A glycine sits partway along one helix of this target, a nucleotidyltransferase domain-containing protein from Planctomycetales. With no side chain of its own, it leaves a dip among its greasy neighbors. The design facing it was a 69-residue minibinder. Every structure and every verdict here came from computation, and no affinity was measured.

The target: MSVYHRIIPGLLEVCASIHPGCAVVLIGSVAQGKERPGSDLDLNLIFPGDRFPQNQHPYVDDDNRWQLVVKDKIEGIRIDVAWETQQVLMDYVSGPQVKACWPFSNGRILRDPLNVAGPSLAIANQWYVDHPEVREQYERAYSEAKRRQRDARR

The starting binder: MPLTFKSAREFREYVERKLEQPPGSAELAQWLIIGLKWLMELRREGAPDEEIERIEAVMERIRERLARQ

Modelled complex:
């Protein structure tokens, strides 16, 4: 059993404790089955509606879309959990920003009790199916960006 | 700045002190992830049931606070 299969069940329980209606989407190399030893575990929480939980100040990263909850490593694996609202995700897949949803196009939904992520992921996936040359371009760019992040942490 | 602890006991004591303040959901989520780390490490090391129960109890207090958010 992989280290990711050992970690994920507990993380799903944590995510449900943050908001029982949130979706949890696995993205990145682990979602694609391309992980290497020590690859990060990248999760996205998709919150119903258009707001993060009460008492939360939004934190956005360089992509301007998510709140990072990055802590110690679990069994040597860095855990990256990003926050996104359903509304922002829907806006991206419905408009000219659909290219920015590449990470979700191959994302794997681990839970989605209110169906807040499924329709948007399907739209993003279909868009990239329809644009294979763009898909290859973004796949390379995403892999390079992740490598740069790991190198900067050394 | 990363929040790190040398032991499960140090983490529990930190959380118990901080729960007297009104922390936000992101801080509470951070604490649950750290709690999961210590819970998995204690189980892997074969720690006594009492130590595992103490971590589980702290995590439950964090969940109860989240439910009030």
């Amino acid at each position: 059993m992989s280290v990711y299969h050992r970690i994920i069940p507990g993380l799903l329980e944590v995510c449900a404790s943050i908001h029982p209606g949130c979706a949890v989407v696995l993205i990145g190399s682990v979602a694609q089955g391309k992980e290497r030893p020590g690859s990060d575990l990248d999760l996205n929480l998709i919150f119903p509606g258009d707001r993060f939980p009460q008492n939360q100040h939004p934190y956005v990263d360089d992509d301007n879309r998510w709140q990072l909850v990055v802590k110690d490593k679990i069994e040597g694996i860095r855990i990256d959990v990003a926050w996104e609202t359903q509304q922002v995700l829907m806006d991206y897949v419905s408009g000219p920003q659909v290219k920015a949803c590449w990470p979700f196009s191959n994302g794997r939904i681990l839970r989605d009790p209110l169906n807040v992520a499924g329709p948007s992921l399907a739209i993003a996936n279909q868009w990239y199916v329809d644009h294979p040359e763009v898909r290859e371009q973004y796949e390379r760019a995403y892999s390079e960006a992740k490598r740069r992040q790991r190198d900067a942490r050394r | 700045m990363p929040l790190t602890f040398k032991s499960a006991r140090e983490f529990r004591e930190y959380v118990e002190r901080k729960l007297e303040q009104p922390p936000g959901s992101a801080e509470l989520a951070q604490w649950l992830i750290i709690g999961l780390k210590w819970l998995m490490e204690l189980r892997r090391e074969g720690a006594p049931d009492e130590e595992i129960e103490r971590i589980e109890a702290v995590m439950e207090r964090i969940r109860e606070r989240l439910a009030r958010q």

The binder's second helix lay across the target's Gly10, Leu11 and Val14 and reached a loop bearing Asp72 and Ile74. Its third helix met the target's Ser17 and Ile18. Each mutant was made from the best design so far, the template, and compared with it. Substitutions always refer to the binder.

I'd call Leu36→Ile a heavy loser for predicted binding. Leu36 had nestled against the target's Gly10, Leu11 and Ile74, and with isoleucine there was no reliable model of the complex. The two are equally large, but isoleucine branches right beside the backbone, so shape probably mattered as well as greasiness.

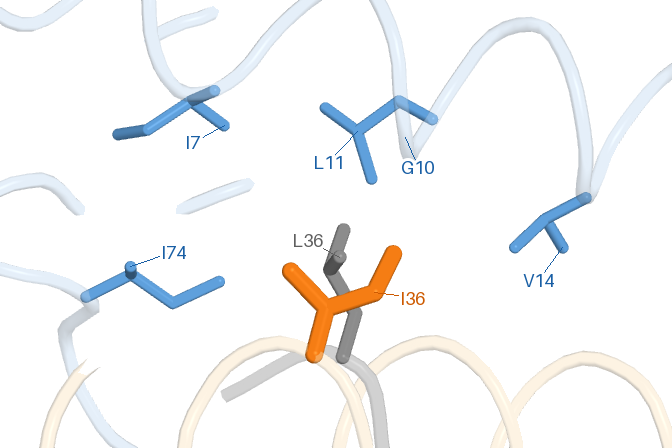
Leu36→Ile near the target's Gly10, Leu11 and Ile74, with the old side chain in gray, the new one in orange and target residues in blue. Throughout, dashed lines are the polar contacts of just the one model drawn; some don't hold up in repeat predictions, and the text doesn't count them.

For the Lys37→His mutant, the modelled interface bound much worse. Lysine had formed a salt bridge with the target's Asp72 while lying along Ile74; the mutant could not be placed with confidence. Histidine is shorter and mostly uncharged, so it may have managed neither job.

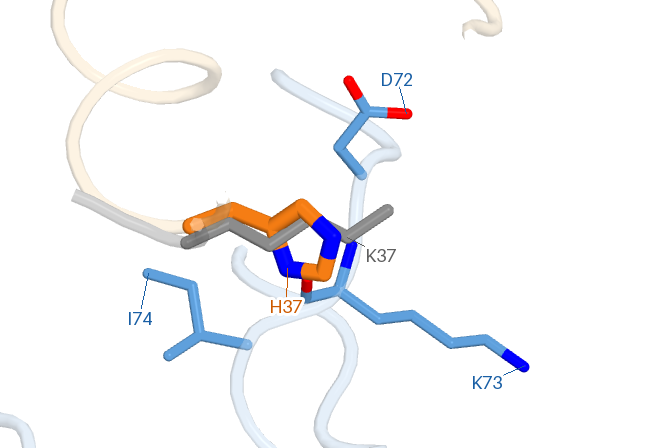
Lys37→His beside the target's Asp72, Lys73 and Ile74.

Bottom line on Leu36→Glu: far poorer predicted binding. Leucine's fit against the target's Gly10, Leu11 and Ile74 gave way to an uncertain pose. Burying a carboxylate among nonpolar groups costs it its water without offering a partner, a likely source of the trouble.

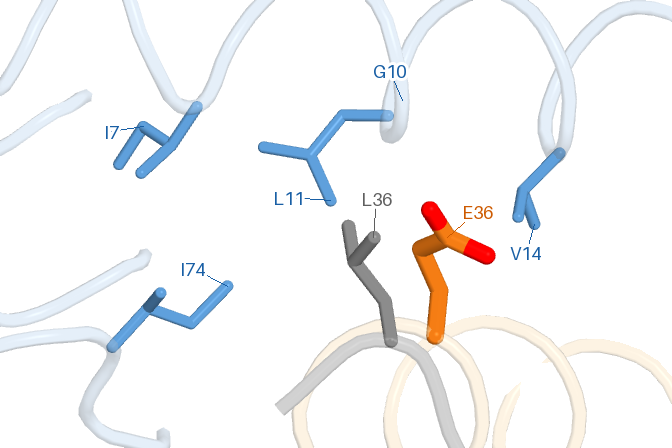
Leu36→Glu among the target's Ile7, Gly10, Leu11 and Ile74.

Built from the template, Ala26→Leu + Arg63→Tyr + Gln69→Asn was computed to be much the weaker binder. Ala26 had only grazed the target's Trp83, but Arg63 had hydrogen-bonded to its Ser17 and Gln69 to its Asn55. No dependable pose emerged. Disturbing those bonds or crowding the tryptophan could each have contributed.

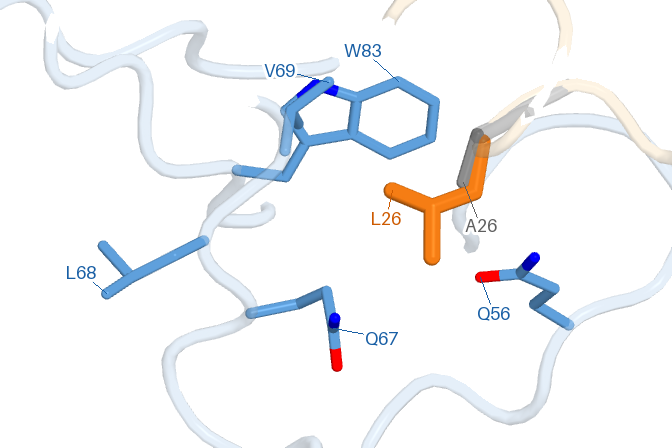
Ala26→Leu near the target's Gln67, Leu68 and Trp83.

With Leu3→Met + Ala29→Arg + Leu32→Phe, predicted affinity fell steeply. Leu3 had hardly met the target's Asp72, whereas Ala29 rested on its Ile18 and Leu32 on its Val14. The mutant had no convincing placement. Extra bulk facing the target's helix was a plausible cause, though no single substitution could be blamed.

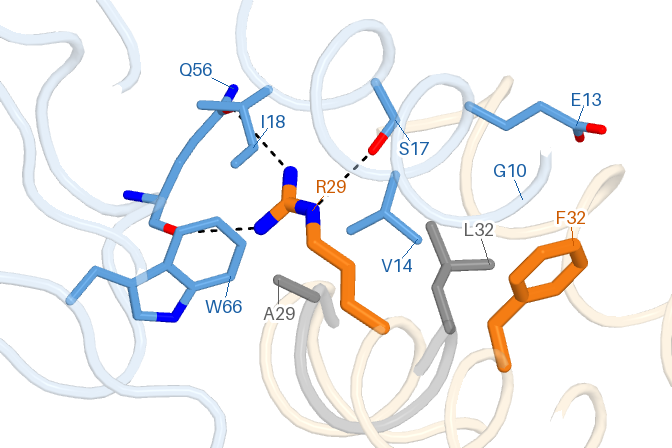
Ala29→Arg + Leu32→Phe facing the target's Val14, Ser17 and Ile18.

The binder with Ser25→Thr was expected to bind more avidly than the template. Serine, at the start of the second helix, had hydrogen-bonded to the backbone of the target's Gln54. Threonine kept that bond and also leaned on the target's Pro53 and Trp83. Its extra methyl group apparently added nonpolar contact without sacrificing the hydroxyl. This mutant became the template.

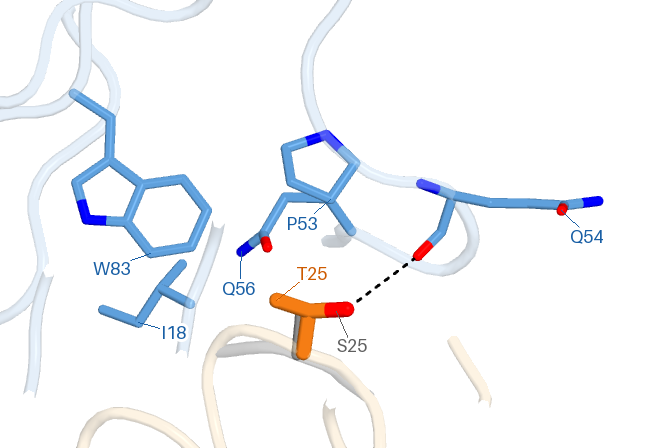
Ser25→Thr beside the target's Pro53, Gln54 and Trp83.

I'd rate Ala26→Gln + Met40→Phe + Leu66→Glu a big loser for modelled binding. Ala26 had been a marginal contact, but Met40 had spread over the target's Arg6, Ile7 and Ile74, and Leu66 over its Ser17 and Ile18. The complex could no longer be modelled reliably. A stiff ring replacing a pliable chain, or a charge beside Ile18, might have been responsible.

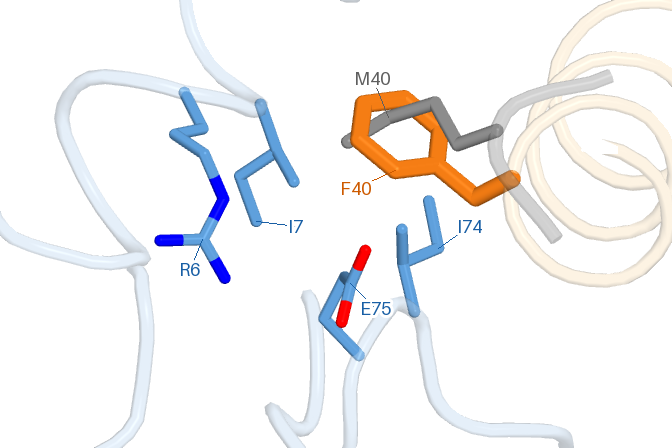
Met40→Phe near the target's Arg6, Ile7 and Ile74.

For the Gly24→Thr mutant, the interface was predicted to bind about the same. The glycine, in a loop, had only brushed the target's Asn55, while threonine reached its Gln56 and His57. Elsewhere, the binder's Ala29 picked up Trp83 and its Leu36 picked up Val14, but its Met40 lost Arg6. The added contacts brought no clear benefit, and the template stayed.

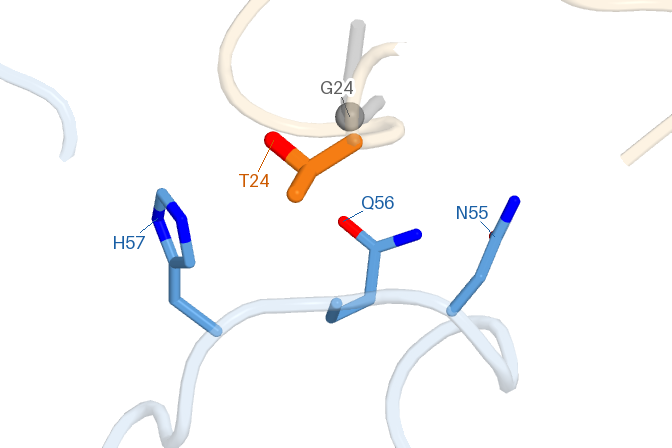
Gly24→Thr next to the target's Asn55, Gln56 and His57.

The verdict on Pro2→Asp + Met40→Arg + Arg63→Met: much poorer computed binding. Pro2 had touched the target's Lys71, Met40 its Arg6, Ile7 and Ile74, and Arg63 its Ser17. No trustworthy pose remained. Arginine at 40 would bring a positive charge near the target's own arginine, and methionine at 63 could not donate the hydrogen bond to Ser17, so there was more than one suspect.

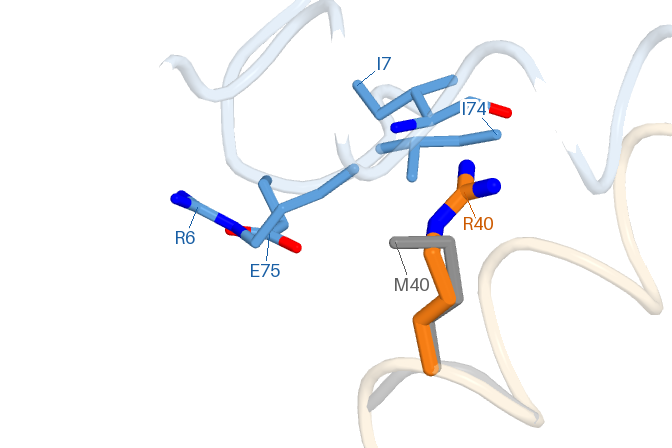
Met40→Arg, laid onto the earlier design's pose, near the target's Arg6, Ile7 and Ile74.

The Leu32→Ser mutant was predicted to be far weaker than its template. Leucine had sat against the target's Val14, which serine scarcely reached. The binder's Ala26 and Ala29 gained contact with Trp83, and its Ile33 with Val81. However, its Leu36 lost Ile74, Met40 lost Arg6, and Arg63 lost the hydrogen bond to Ser17. Removing one hydrophobic support seemed to have shifted the binder on the site.

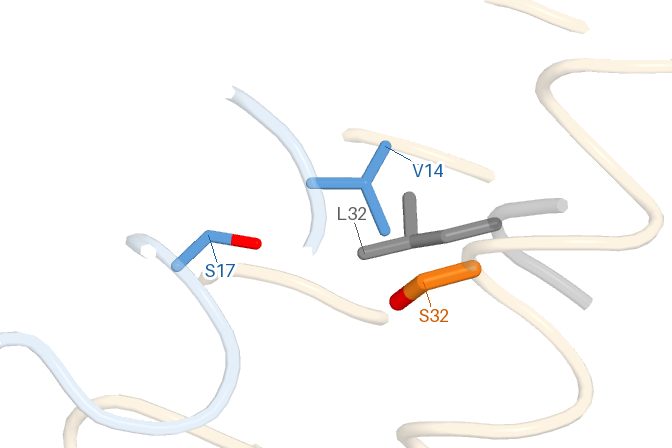
Leu32→Ser opposite the target's Val14 and Ser17.

Through Pro2→Glu, predicted affinity held roughly steady. Glutamate lay against the target's Lys71 just as proline had, but formed no salt bridge. Opposite charges on exposed, mobile segments often gain little from being neighbors, which may have been the case here. The substitution was not kept.

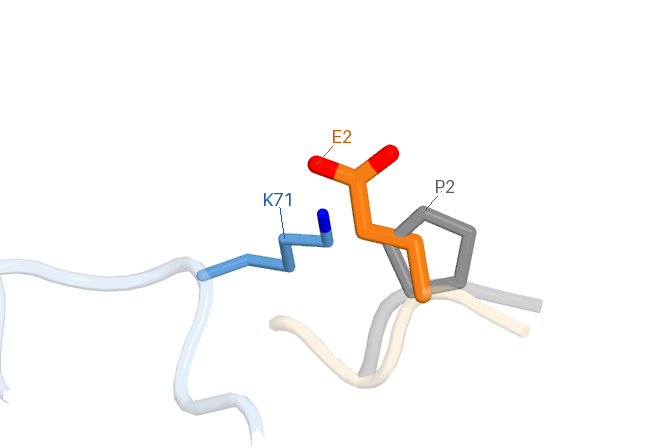
Pro2→Glu beside the target's Lys71.

The binder with Pro2→Arg + Gln30→Glu + Lys37→Tyr was expected to bind far less avidly. Pro2 had contacted the target's Lys71 and Gln30 its Leu68, while Lys37 paired with Asp72. The mutant's placement was unresolved. Tyrosine could not supply that salt bridge, echoing the histidine result, but the other two substitutions also changed charge and could have shared the blame.

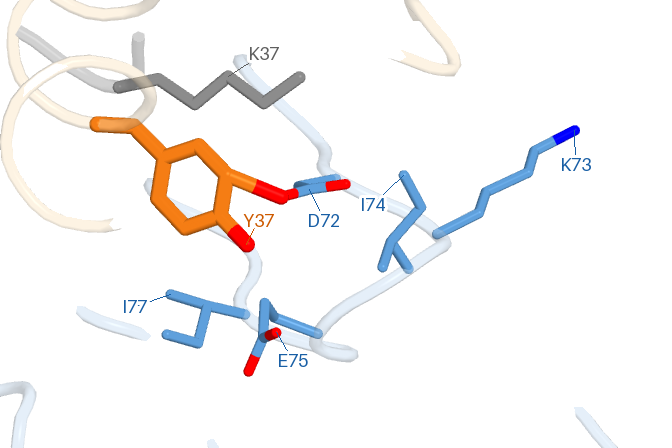
Lys37→Tyr near the target's Asp72, Ile74 and Glu75.

I'd count Ile34→Val + Leu36→Ile + Lys37→Arg a heavy loser for predicted binding. Ile34 had only skimmed the target's Val70 and Asp72, while Leu36 sat over Gly10 and Lys37 paired with Asp72. Although each swap looked conservative, no credible pose resulted. Leu36→Ile had been enough to do that alone, so this said little about arginine at 37.

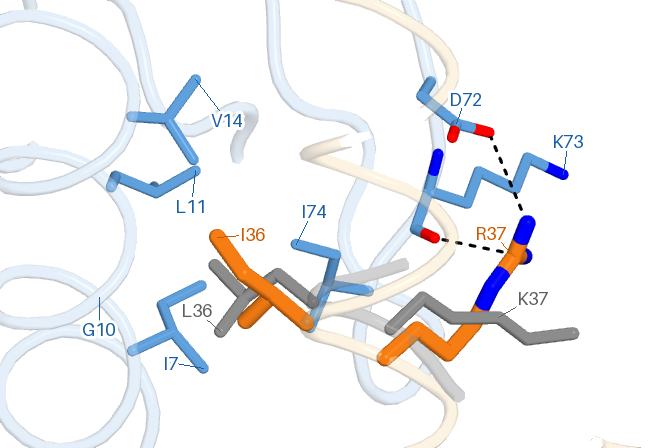
Leu36→Ile + Lys37→Arg facing the target's Gly10, Leu11, Asp72 and Ile74.

For Ile33→Arg + Lys37→Phe + Met40→Phe, the computed interface bound far worse. Ile33 had rested on the target's Leu68 and Val70, with Lys37 and Met40 both meeting its Ile74. No firm pose was found. The mutant put a charge against a greasy strand and removed one beside Asp72, a plausible double mismatch even before the ring at 40 was considered.

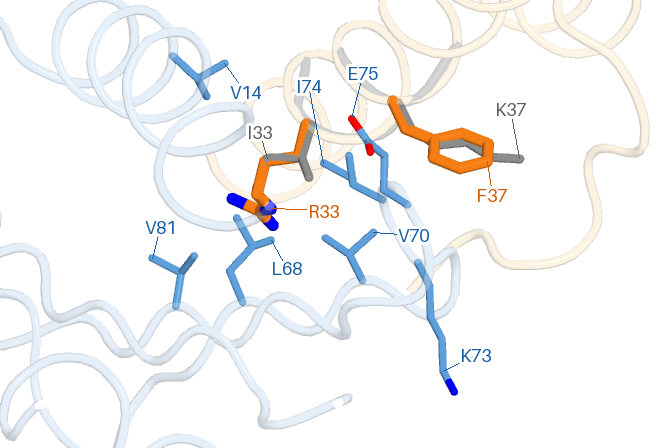
Ile33→Arg + Lys37→Phe, laid onto the earlier design's pose, near the target's Leu68, Val70 and Ile74.

Bottom line on Pro2→Gly: improved predicted binding. Proline had pressed against the target's Lys71, and glycine made only slight contact with it, so the contacts did not explain the gain. A freer N-terminus was one possibility. Gly2 joined Thr25 in the template.

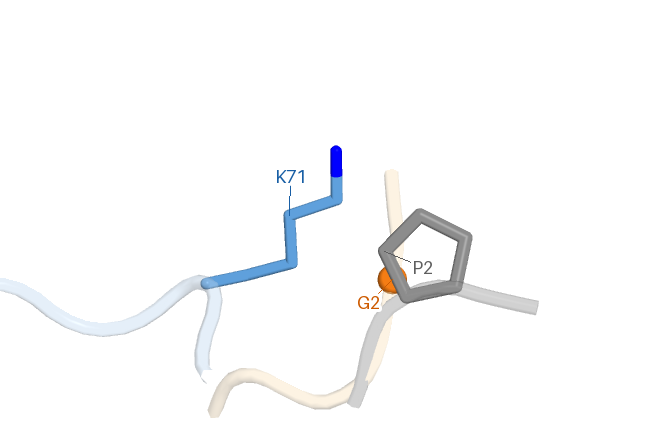
Pro2→Gly beside the target's Lys71.

Built on that template, Ala26→Gln + Ala29→Gly + Gln30→Glu was modelled as the stronger binder. Where Ala26 had made only glancing contacts, glutamine hydrogen-bonded to the backbone of the target's Arg65 and Gln67 and lay against its Trp83. Gly29 largely gave up alanine's contacts with the target's Ile18 and Leu68. Glu30 traded a hydrogen bond to the backbone of the target's Val69 for packing on Leu68 and Val70, and the binder's Ile33 gained contact with Leu68.

An amide suits exposed backbone because it can both donate and accept hydrogen bonds, and glycine may have let the helix settle closer. Still, the credit belonged to the set. Gln26 and Glu30 had each appeared in a much weaker mutant, so their company evidently mattered. All three substitutions were carried forward.

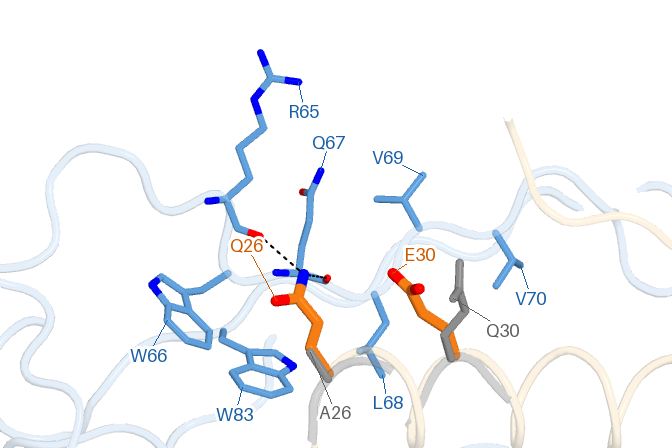
Ala26→Gln + Gln30→Glu along the target's Arg65, Gln67, Leu68, Val70 and Trp83.

With Leu32→Phe alone, predicted affinity dropped sharply. Leucine's contact with the target's Val14 was replaced by no dependable pose at all. Taken with the serine mutant, this suggested a snug space that serine underfilled and an aromatic ring overfilled.

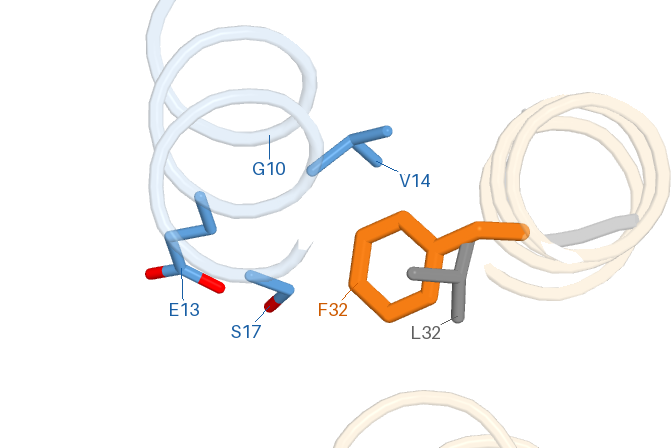
Leu32→Phe, laid onto the earlier design's pose, opposite the target's Gly10, Glu13, Val14 and Ser17.

The binder with Thr25→Ser + Gln26→Ala + Gly29→Ala was expected to bind less avidly than the template. Ser25 lost threonine's packing on the target's Trp83 and only grazed Pro53. Ala26 touched the target's Trp66 but lacked glutamine's backbone hydrogen bonds, while Ala29 gained packing on Ile18 and Trp83. The binder's Phe5 added a backbone hydrogen bond to Asp72, but its Ile33 lost Leu68 and its Gln69 lost a bond to Gln54. The losses apparently outweighed the gains, though the three reversions could not be separated. The template stayed.

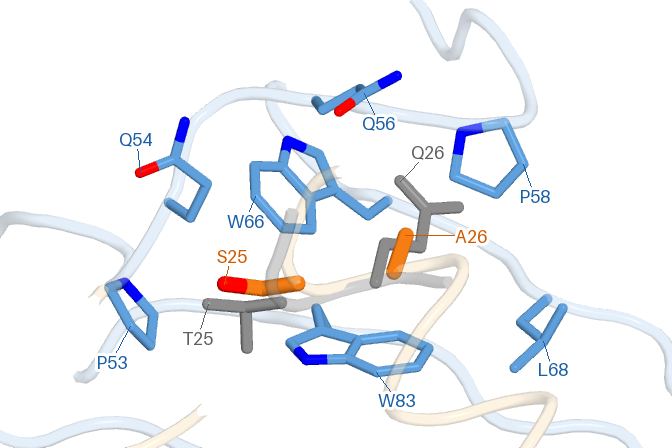
Gln26→Ala + Thr25→Ser near the target's Pro53, Gln54, Trp66 and Trp83.

The best design overall carried Pro2→Gly + Ser25→Thr + Ala26→Gln + Ala29→Gly + Gln30→Glu. It was predicted to bind far better than the starting binder, with a confidently modelled interface.

Its sequence: MGLTFKSAREFREYVERKLEQPPGTQELGEWLIIGLKWLMELRREGAPDEEIERIEAVMERIRERLARQ

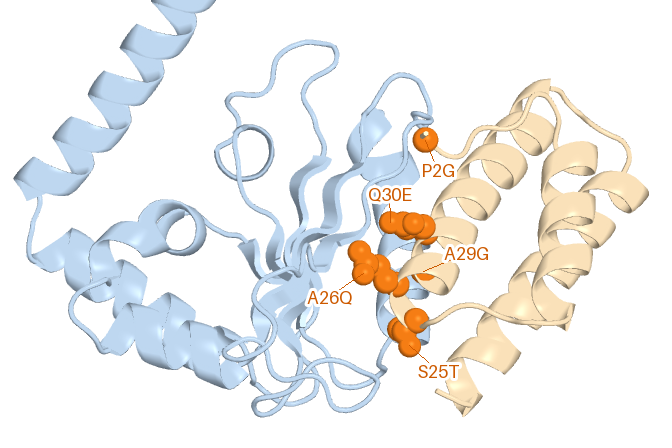
The whole final complex, with the target in pale blue, the binder in pale orange and the side chains that differ from the start as orange spheres.

The predictions favored a closely fitted aliphatic center on the binder's second helix: leucine at 36 over the target's Gly10, Leu11 and Ile74, and leucine at 32 on its Val14. Lysine was preferred at 37, beside the target's Asp72 and Ile74, although the final model showed packing there without the salt bridge. Around these, the binder's Ile33 covered Leu68 and Val70, Met40 covered Arg6, Ile7 and Ile74, and Arg63 and Leu66 met Ser17 and Ile18. Those four were changed only in combinations, so the case for keeping each was less direct.

The predicted gains came mostly near the target's Trp83. They favored threonine at binder position 25, with its methyl group for packing, and glutamine at 26 to bond with the target's backbone, accompanied by Gly29 and Glu30. Glycine was also favored at 2, for unclear reasons. The things to avoid were early branching or a charge at 36, a small polar or bulky aromatic side chain at 32, and histidine, or probably any ring, at 37.